# Substitutions in a minibinder against a DUF3574 protein

The target was the DUF3574 domain-containing protein of Filimonas lacunae.

Target sequence: MKTINRAFGLLLACVILGSCTVMQRTDLFLGRDIPGGGHVSDKDWKNFADSVITPRFPDGYTEWAAQGKWMDTQTHQTIAEDTKVVTFIGKRGKAHRAVVDTVVRAYMQRFQQQAVLQLCSKPGVQFLYNK

Starting binder sequence: MSVISLIPEGNEETEFKIRLIDSEKRRRLKESFKEFVREQVAKEFNVSESEIRVYVREDGEELRVKISARRKFSGEFDDSFFSAIFAWVRAQ

The two are predicted to dock like this:
Amino acid sequence: MKTINRAFGLLLACVILGSCTVMQRTDLFLGRDIPGGGHVSDKDWKNFADSVITPRFPDGYTEWAAQGKWMDTQTHQTIAEDTKVVTFIGKRGKAHRAVVDTVVRAYMQRFQQQAVLQLCSKPGVQFLYNK
Amino acid sequence: MSVISLIPEGNEETEFKIRLIDSEKRRRLKESFKEFVREQVAKEFNVSESEIRVYVREDGEELRVKISARRKFSGEFDDSFFSAIFAWVRAQ
């Protein structure tokens, strides 16, 4: 167990003091439909995650499958699309944004994606170690 | 699941962005996207659209979106909400 991460709690407290580094939560929403009729398979996803995501976030990240649904108000038809959602937590700043941007660009290039949604928020995260 | 609160005139706002590389689509969708997001937020929290402010700014290949409210609401956005927004953009 690393004890050096007690600074994470201090970083959150130091936001109040106005001189602290703030943690950032980033969620990426990655479409699985490929323009032209293809699909990002589970194998394709695993390959991408193992080769691109994991090396850049070796301390971990969360992923889950989601489905985006909305109703077309003109036709009252429900539209649905499969997505992968990946959650990263890291120190707010240029380094974090650059690493996330690298993942986004790589995904878009590999799977010919036209769009990616990125959600940025302040995490309600506390690292607890046998206290 | 993402935890996001609406804060009136707030220091804390929900912000997200969509990288959308087709510049014609990005320009074409800016206003309809703003309207769709406002509608979906109002629906999510069961409030009038007039309570919701949505700002959309084009920044390079991105549409950057900020959501705020005229008053504080209790509740959270979840990933299904953002998945629906994303699916709508992709369908346009």

Every structure and binding outcome described here came from computation, not from measurement.

## Variant 1

Lys17Gln + Gln92Glu was predicted to impair binding. On the binder's first strand, Gln17 kept its backbone pairing with target Gln118 and added a hydrogen bond to it. At the binder's C-terminus, Glu92 lost a marginal contact with target Trp70. These small differences did not explain the decline.

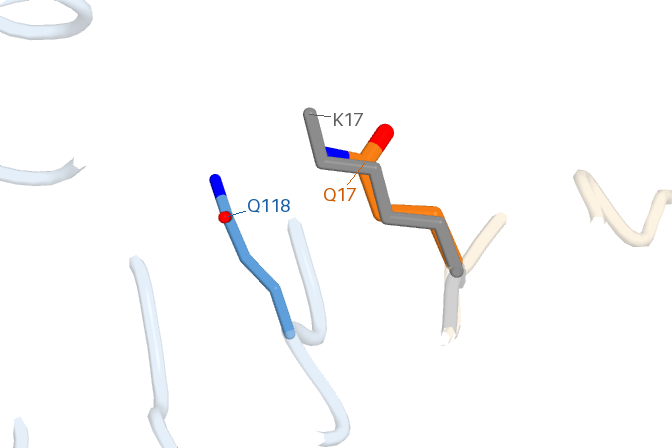
Lys17Gln beside target Gln118, with the old side chain gray, the new one orange and target residues blue. Dashes in these pictures mark polar contacts in a single prediction; the description keeps to bonds found in a majority of the models.

## Variant 2

Ile21Pro was predicted to leave binding about the same. Proline, which has no amide hydrogen, gave up this loop residue's backbone bond and packing with target Gln114. The binder shifted and Pro21 met target Met108, perhaps compensating.

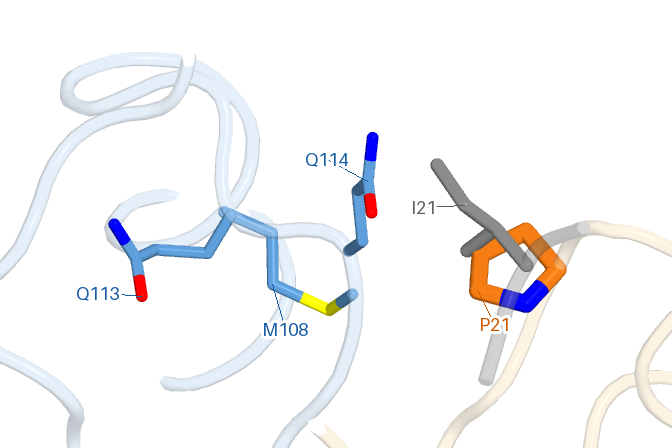
Ile21Pro with target Met108, Gln113 and Gln114.

## Variant 3

Glu12Asn + Phe82Arg was expected to be a much weaker binder, and no reliable complex was obtained. Loop residue Glu12 had only grazed target Lys122, whereas Phe82, on the second helix, had packed against target Phe29 and Leu119. Placing a charge on that hydrophobic patch was the likelier cause.

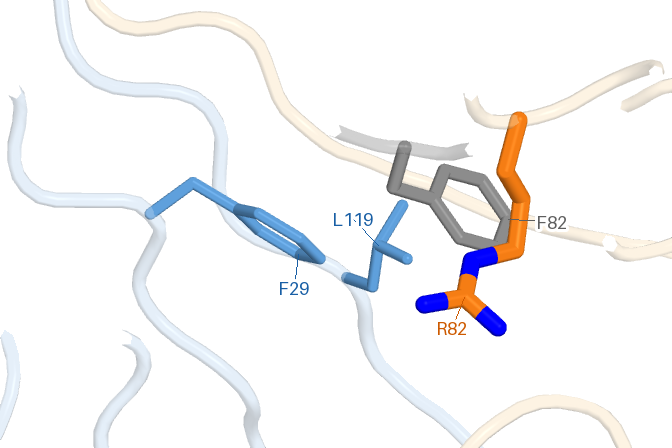
Phe82Arg with target Phe29 and Leu119.

## Variant 4

Ile21Val made little difference to predicted binding. The smaller, still β-branched side chain preserved both the packing and the backbone bond with target Gln114.

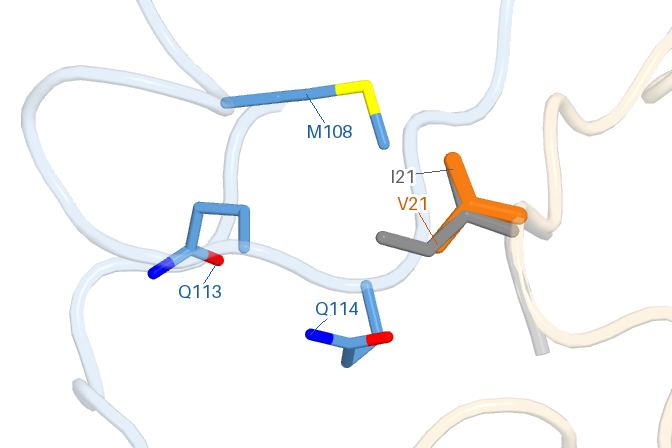
Ile21Val with target Met108, Gln113 and Gln114.

## Variant 5

Lys17Arg + Arg90Glu was expected to be a weaker binder. Arg17 contacted target Gln118 as lysine had. On the second helix, Arg90 had formed a salt bridge with target Glu81 and hydrogen bonds to target Gln113 and the Asp33 backbone. Glu90 lost these and faced Glu81 with a like charge, the probable source of the penalty.

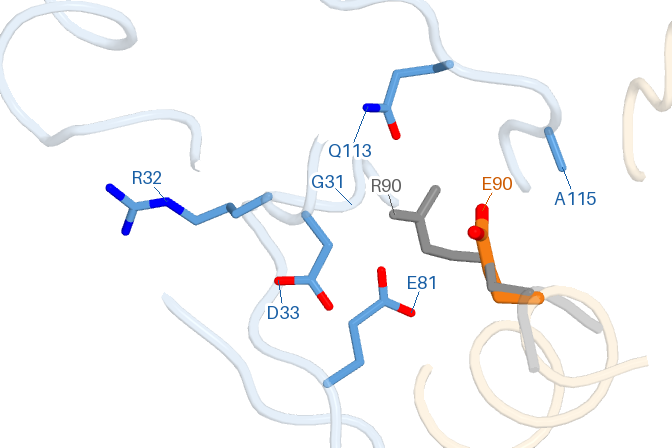
Arg90Glu with target Asp33, Glu81 and Gln113.

## Variant 6

Glu15Leu was predicted to improve binding. This strand residue kept its backbone bond to target Cys120, while the leucine added packing against target Leu119, plausibly covering hydrophobic surface that glutamate suited poorly. Binder Lys17 also gained contact with target Cys120. The variant became the parent sequence.

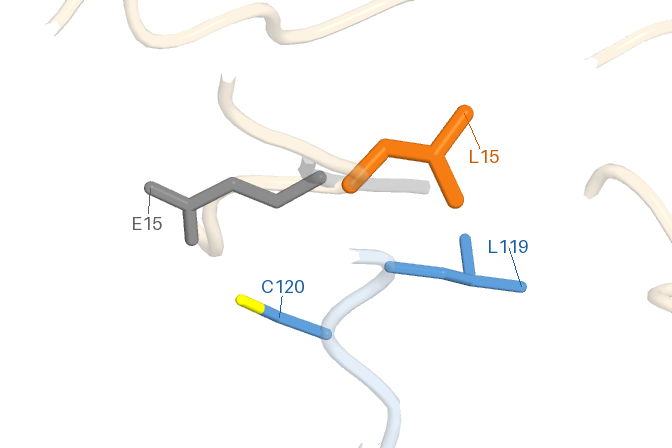
Glu15Leu with target Leu119 and Cys120.

## Variant 7

Ile18Val + Phe86Asn was expected to be a stronger binder. Val18, on the first strand, still packed against target Leu117. On the second helix, Phe86 had touched a broad target surface including Phe29, Gly31, Ala115 and Leu117. The smaller Asn86 instead hydrogen-bonded to the backbones of target Phe29 and Leu117, and binder Arg90 gained bonds to those of target Gly31 and Ala115.

Satisfying these backbone groups may have outweighed the lost aromatic packing, although neither substitution was tested alone. Both were carried forward.

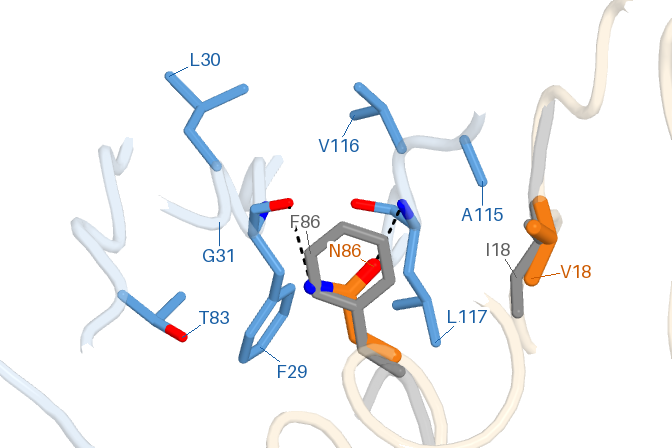
Phe86Asn + Ile18Val with target Phe29, Gly31, Ala115 and Leu117.

## Variant 8

Ser80Glu + Arg90Lys was predicted to improve binding. Glu80, on the second helix, brushed target residues 66 to 68, where serine had made no lasting contact. Lys90 kept the links to target Glu81, Asp33 and Gln113 but lost those to Gly31 and Ala115. The binder shifted, bringing its Asp79 against target Phe29 and Val85 and loosening its Ile21 from target Gln114. This mixed exchange offered no clear explanation for the gain. The variant became the parent sequence.

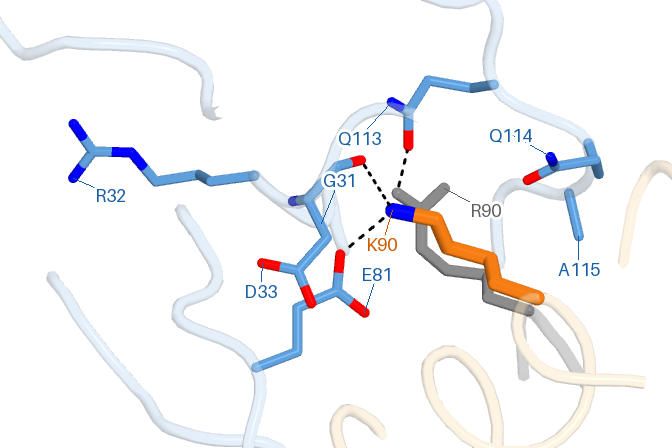
Arg90Lys with target Gly31, Asp33, Glu81, Gln113 and Ala115.

## Variant 9

With Ile21Leu + Lys34Arg, predicted binding was essentially unchanged. Leu21 packed against target Met108 in place of a faint contact with Gln114. Position 34, on the binder's first helix, made no lasting target contact with either side chain.

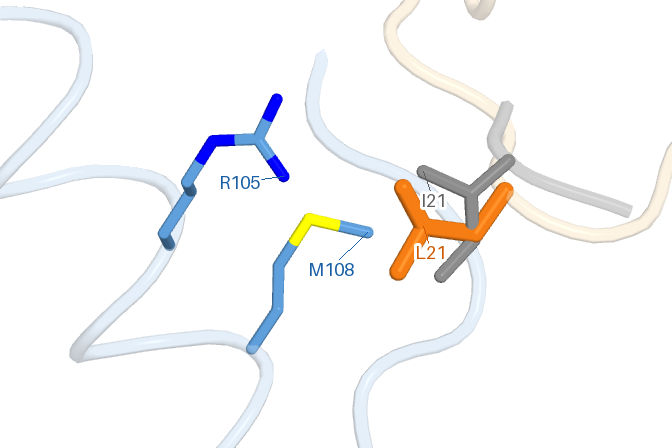
Ile21Leu with target Arg105 and Met108.

## Variant 10

Lys17Leu + Arg19Gln was predicted to impair binding severely, leaving no trustworthy model of the complex. On the binder strand, Lys17 had packed against target Gln118 and Cys120. Arg19 had formed a salt bridge with Asp101 of the target helix and lain against Val104 and Met108, despite the nearby positive charge of target Arg105. Shorter, neutral glutamine could not supply that salt bridge, although Leu17 may also have contributed.

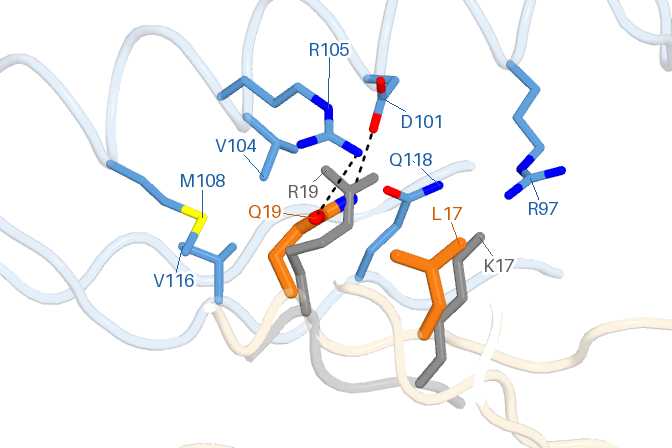
Arg19Gln + Lys17Leu with target Asp101, Val104, Arg105, Met108 and Gln118.

## Variant 11

Ser2Asn + Leu20Val was expected to bind about as well as the parent sequence. Near the binder's N-terminus, Asn2 gained packing on target Leu119 without evident benefit. Loop residue 20 only skimmed target Gln114 and Ala115 in either form.

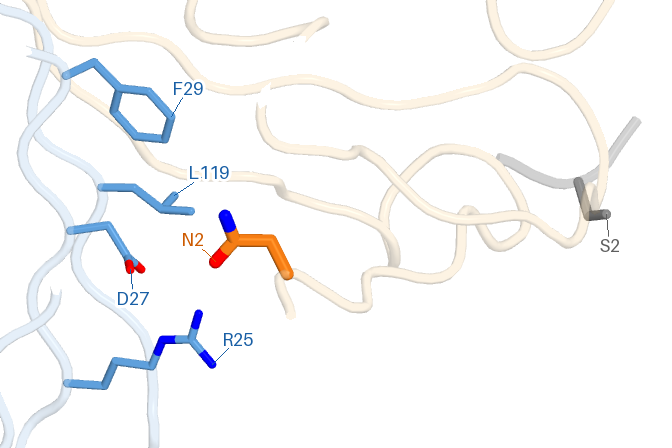
Ser2Asn with target Arg25, Asp27, Phe29 and Leu119, the old binder overlaid on the new pose.

## Variant 12

Val41Ala had no appreciable effect on predicted binding. This was consistent with its position on the first helix, where neither side chain steadily touched the target.

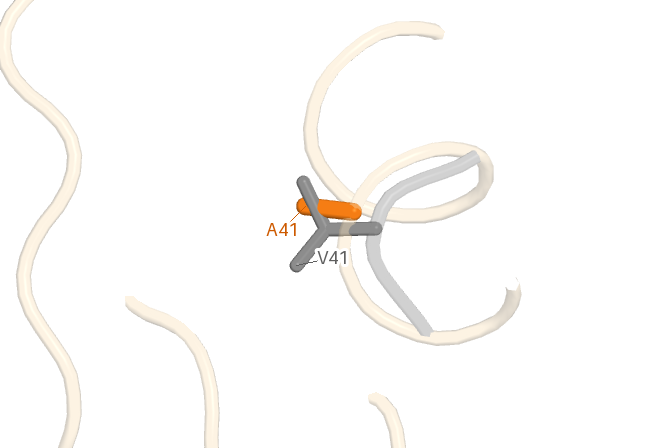
Val41Ala, with no target residue near enough to be drawn.

## Variant 13

Asp79Pro + Ser83Ala was predicted to be roughly neutral. Pro79, early in the second helix, exchanged packing on target Phe29 and Val85 for Trp64, while binder Ala83 stayed against target Thr83. The binder moved, and its Glu80 packed on target Ala66 and bonded to the Gln67 backbone, possibly offsetting the losses.

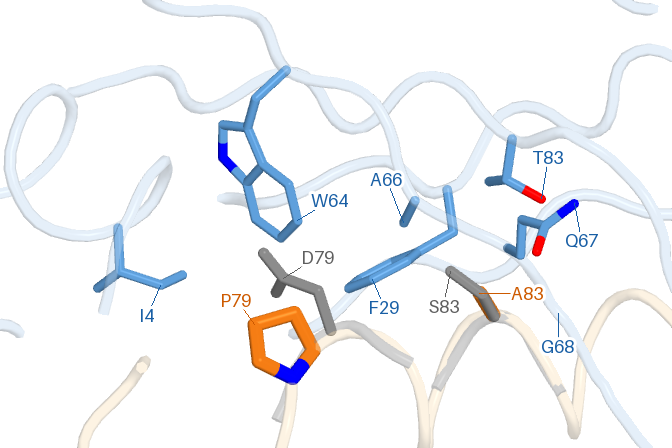
Asp79Pro + Ser83Ala with target Phe29, Trp64, Ala66, Gln67 and Thr83.

## Variant 14

Ser83Ala alone also left predicted binding about the same. Alanine packed against target Thr83 as serine had, suggesting that the hydroxyl group was dispensable.

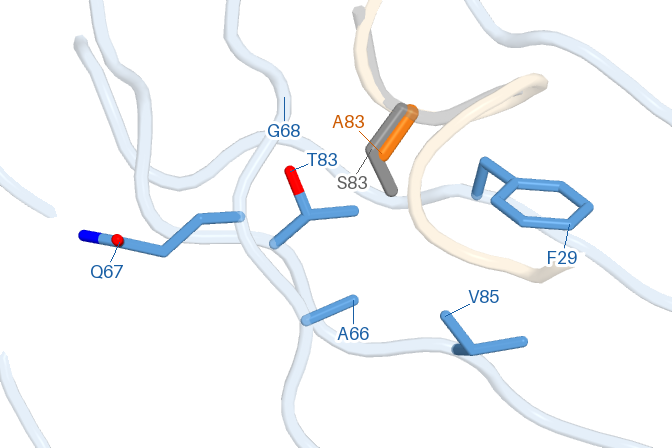
Ser83Ala with target Phe29, Thr83 and Val85.

## Variant 15

Asp78Gln + Ser83Tyr was expected to be a far weaker binder. Loop residue 78 remained without steady target contact. Binder Tyr83 reached target Phe29, Ala66, Gln67 and Val85, but binder Leu15 lost its backbone bond to target Cys120, and binder Phe36 left target Trp70. The bulky ring may have gained local packing at the expense of the wider fit.

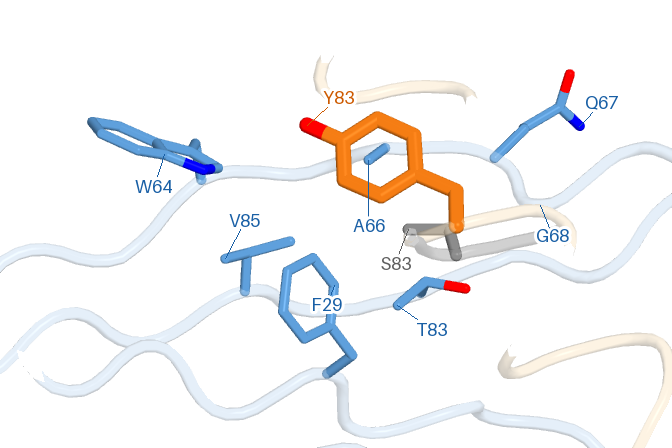
Ser83Tyr with target Phe29, Ala66, Gln67, Thr83 and Val85.

## Variant 16

Val18Phe + Lys90Trp was predicted to impair binding greatly, and the binder could not be placed reliably. Phenylalanine may have crowded the site where Val18 met target Leu117, while tryptophan removed the charge that paired with target Glu81. Either could have been responsible.

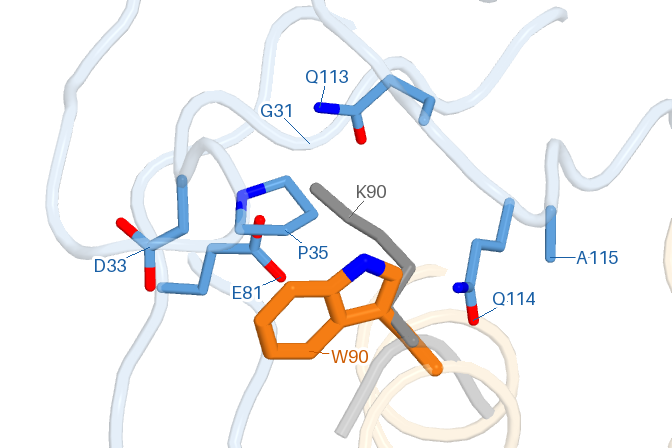
Lys90Trp with target Asp33, Glu81 and Gln113.

## Variant 17

Phe82Leu + Ser83Met was expected to be a much weaker binder. Leu82 kept target Phe29 and Leu119 but lost Leu117, and the longer Met83 extended to target Phe29 and Gly68. The binder shifted, forming some new contacts but separating its Phe36 from target Trp70 and its Arg19 from target Val104. The resemblance to variant 15 suggested crowding at binder position 83, although the lost aromatic ring could also have mattered.

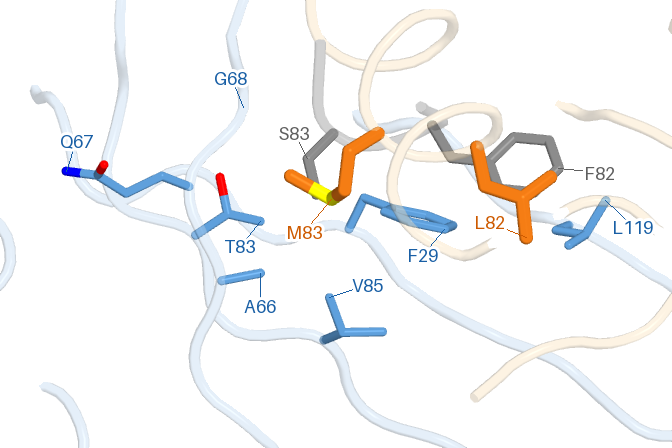
Ser83Met + Phe82Leu with target Phe29, Gly68, Thr83 and Leu119.

## The resulting design

The best design was variant 8, carrying Glu15Leu + Ile18Val + Ser80Glu + Phe86Asn + Arg90Lys. It was expected to be a far stronger binder than the starting sequence, and its interface was modelled with confidence.

Final binder sequence: MSVISLIPEGNEETLFKVRLIDSEKRRRLKESFKEFVREQVAKEFNVSESEIRVYVREDGEELRVKISARRKFSGEFDDEFFSAINAWVKAQ

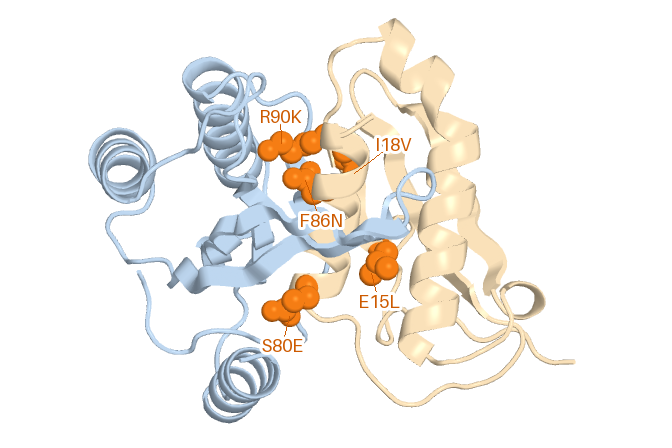
The whole final complex, with the target pale blue, the binder pale orange and side chains that differ from the start as orange spheres.

## What the predictions favored

The predictions favored a binder strand whose residues 15, 17 and 19 paired through the backbone with target Cys120, Gln118 and Val116. Leucine was preferred to glutamate at binder position 15, although its packing on target Leu119 did not persist in the final model. Binder Phe16, Val18 and Phe82 covered the hydrophobic patch of target Phe29, Leu117 and Leu119, while binder Phe36 and Trp88 packed on target Trp70.

The favored polar contacts came from positive side chains at binder positions 19 and 90, facing target Asp101 and Glu81, and from a small amide at 86 that bonded to the target backbone. Binder position 83 accepted serine or alanine, and position 21 tolerated several nonpolar residues.

The changes to avoid, inferred from paired substitutions, were loss or reversal of either positive charge, replacement of binder Phe82, and bulk at binder position 83 or possibly 18. Additional local contacts did not by themselves improve predicted binding.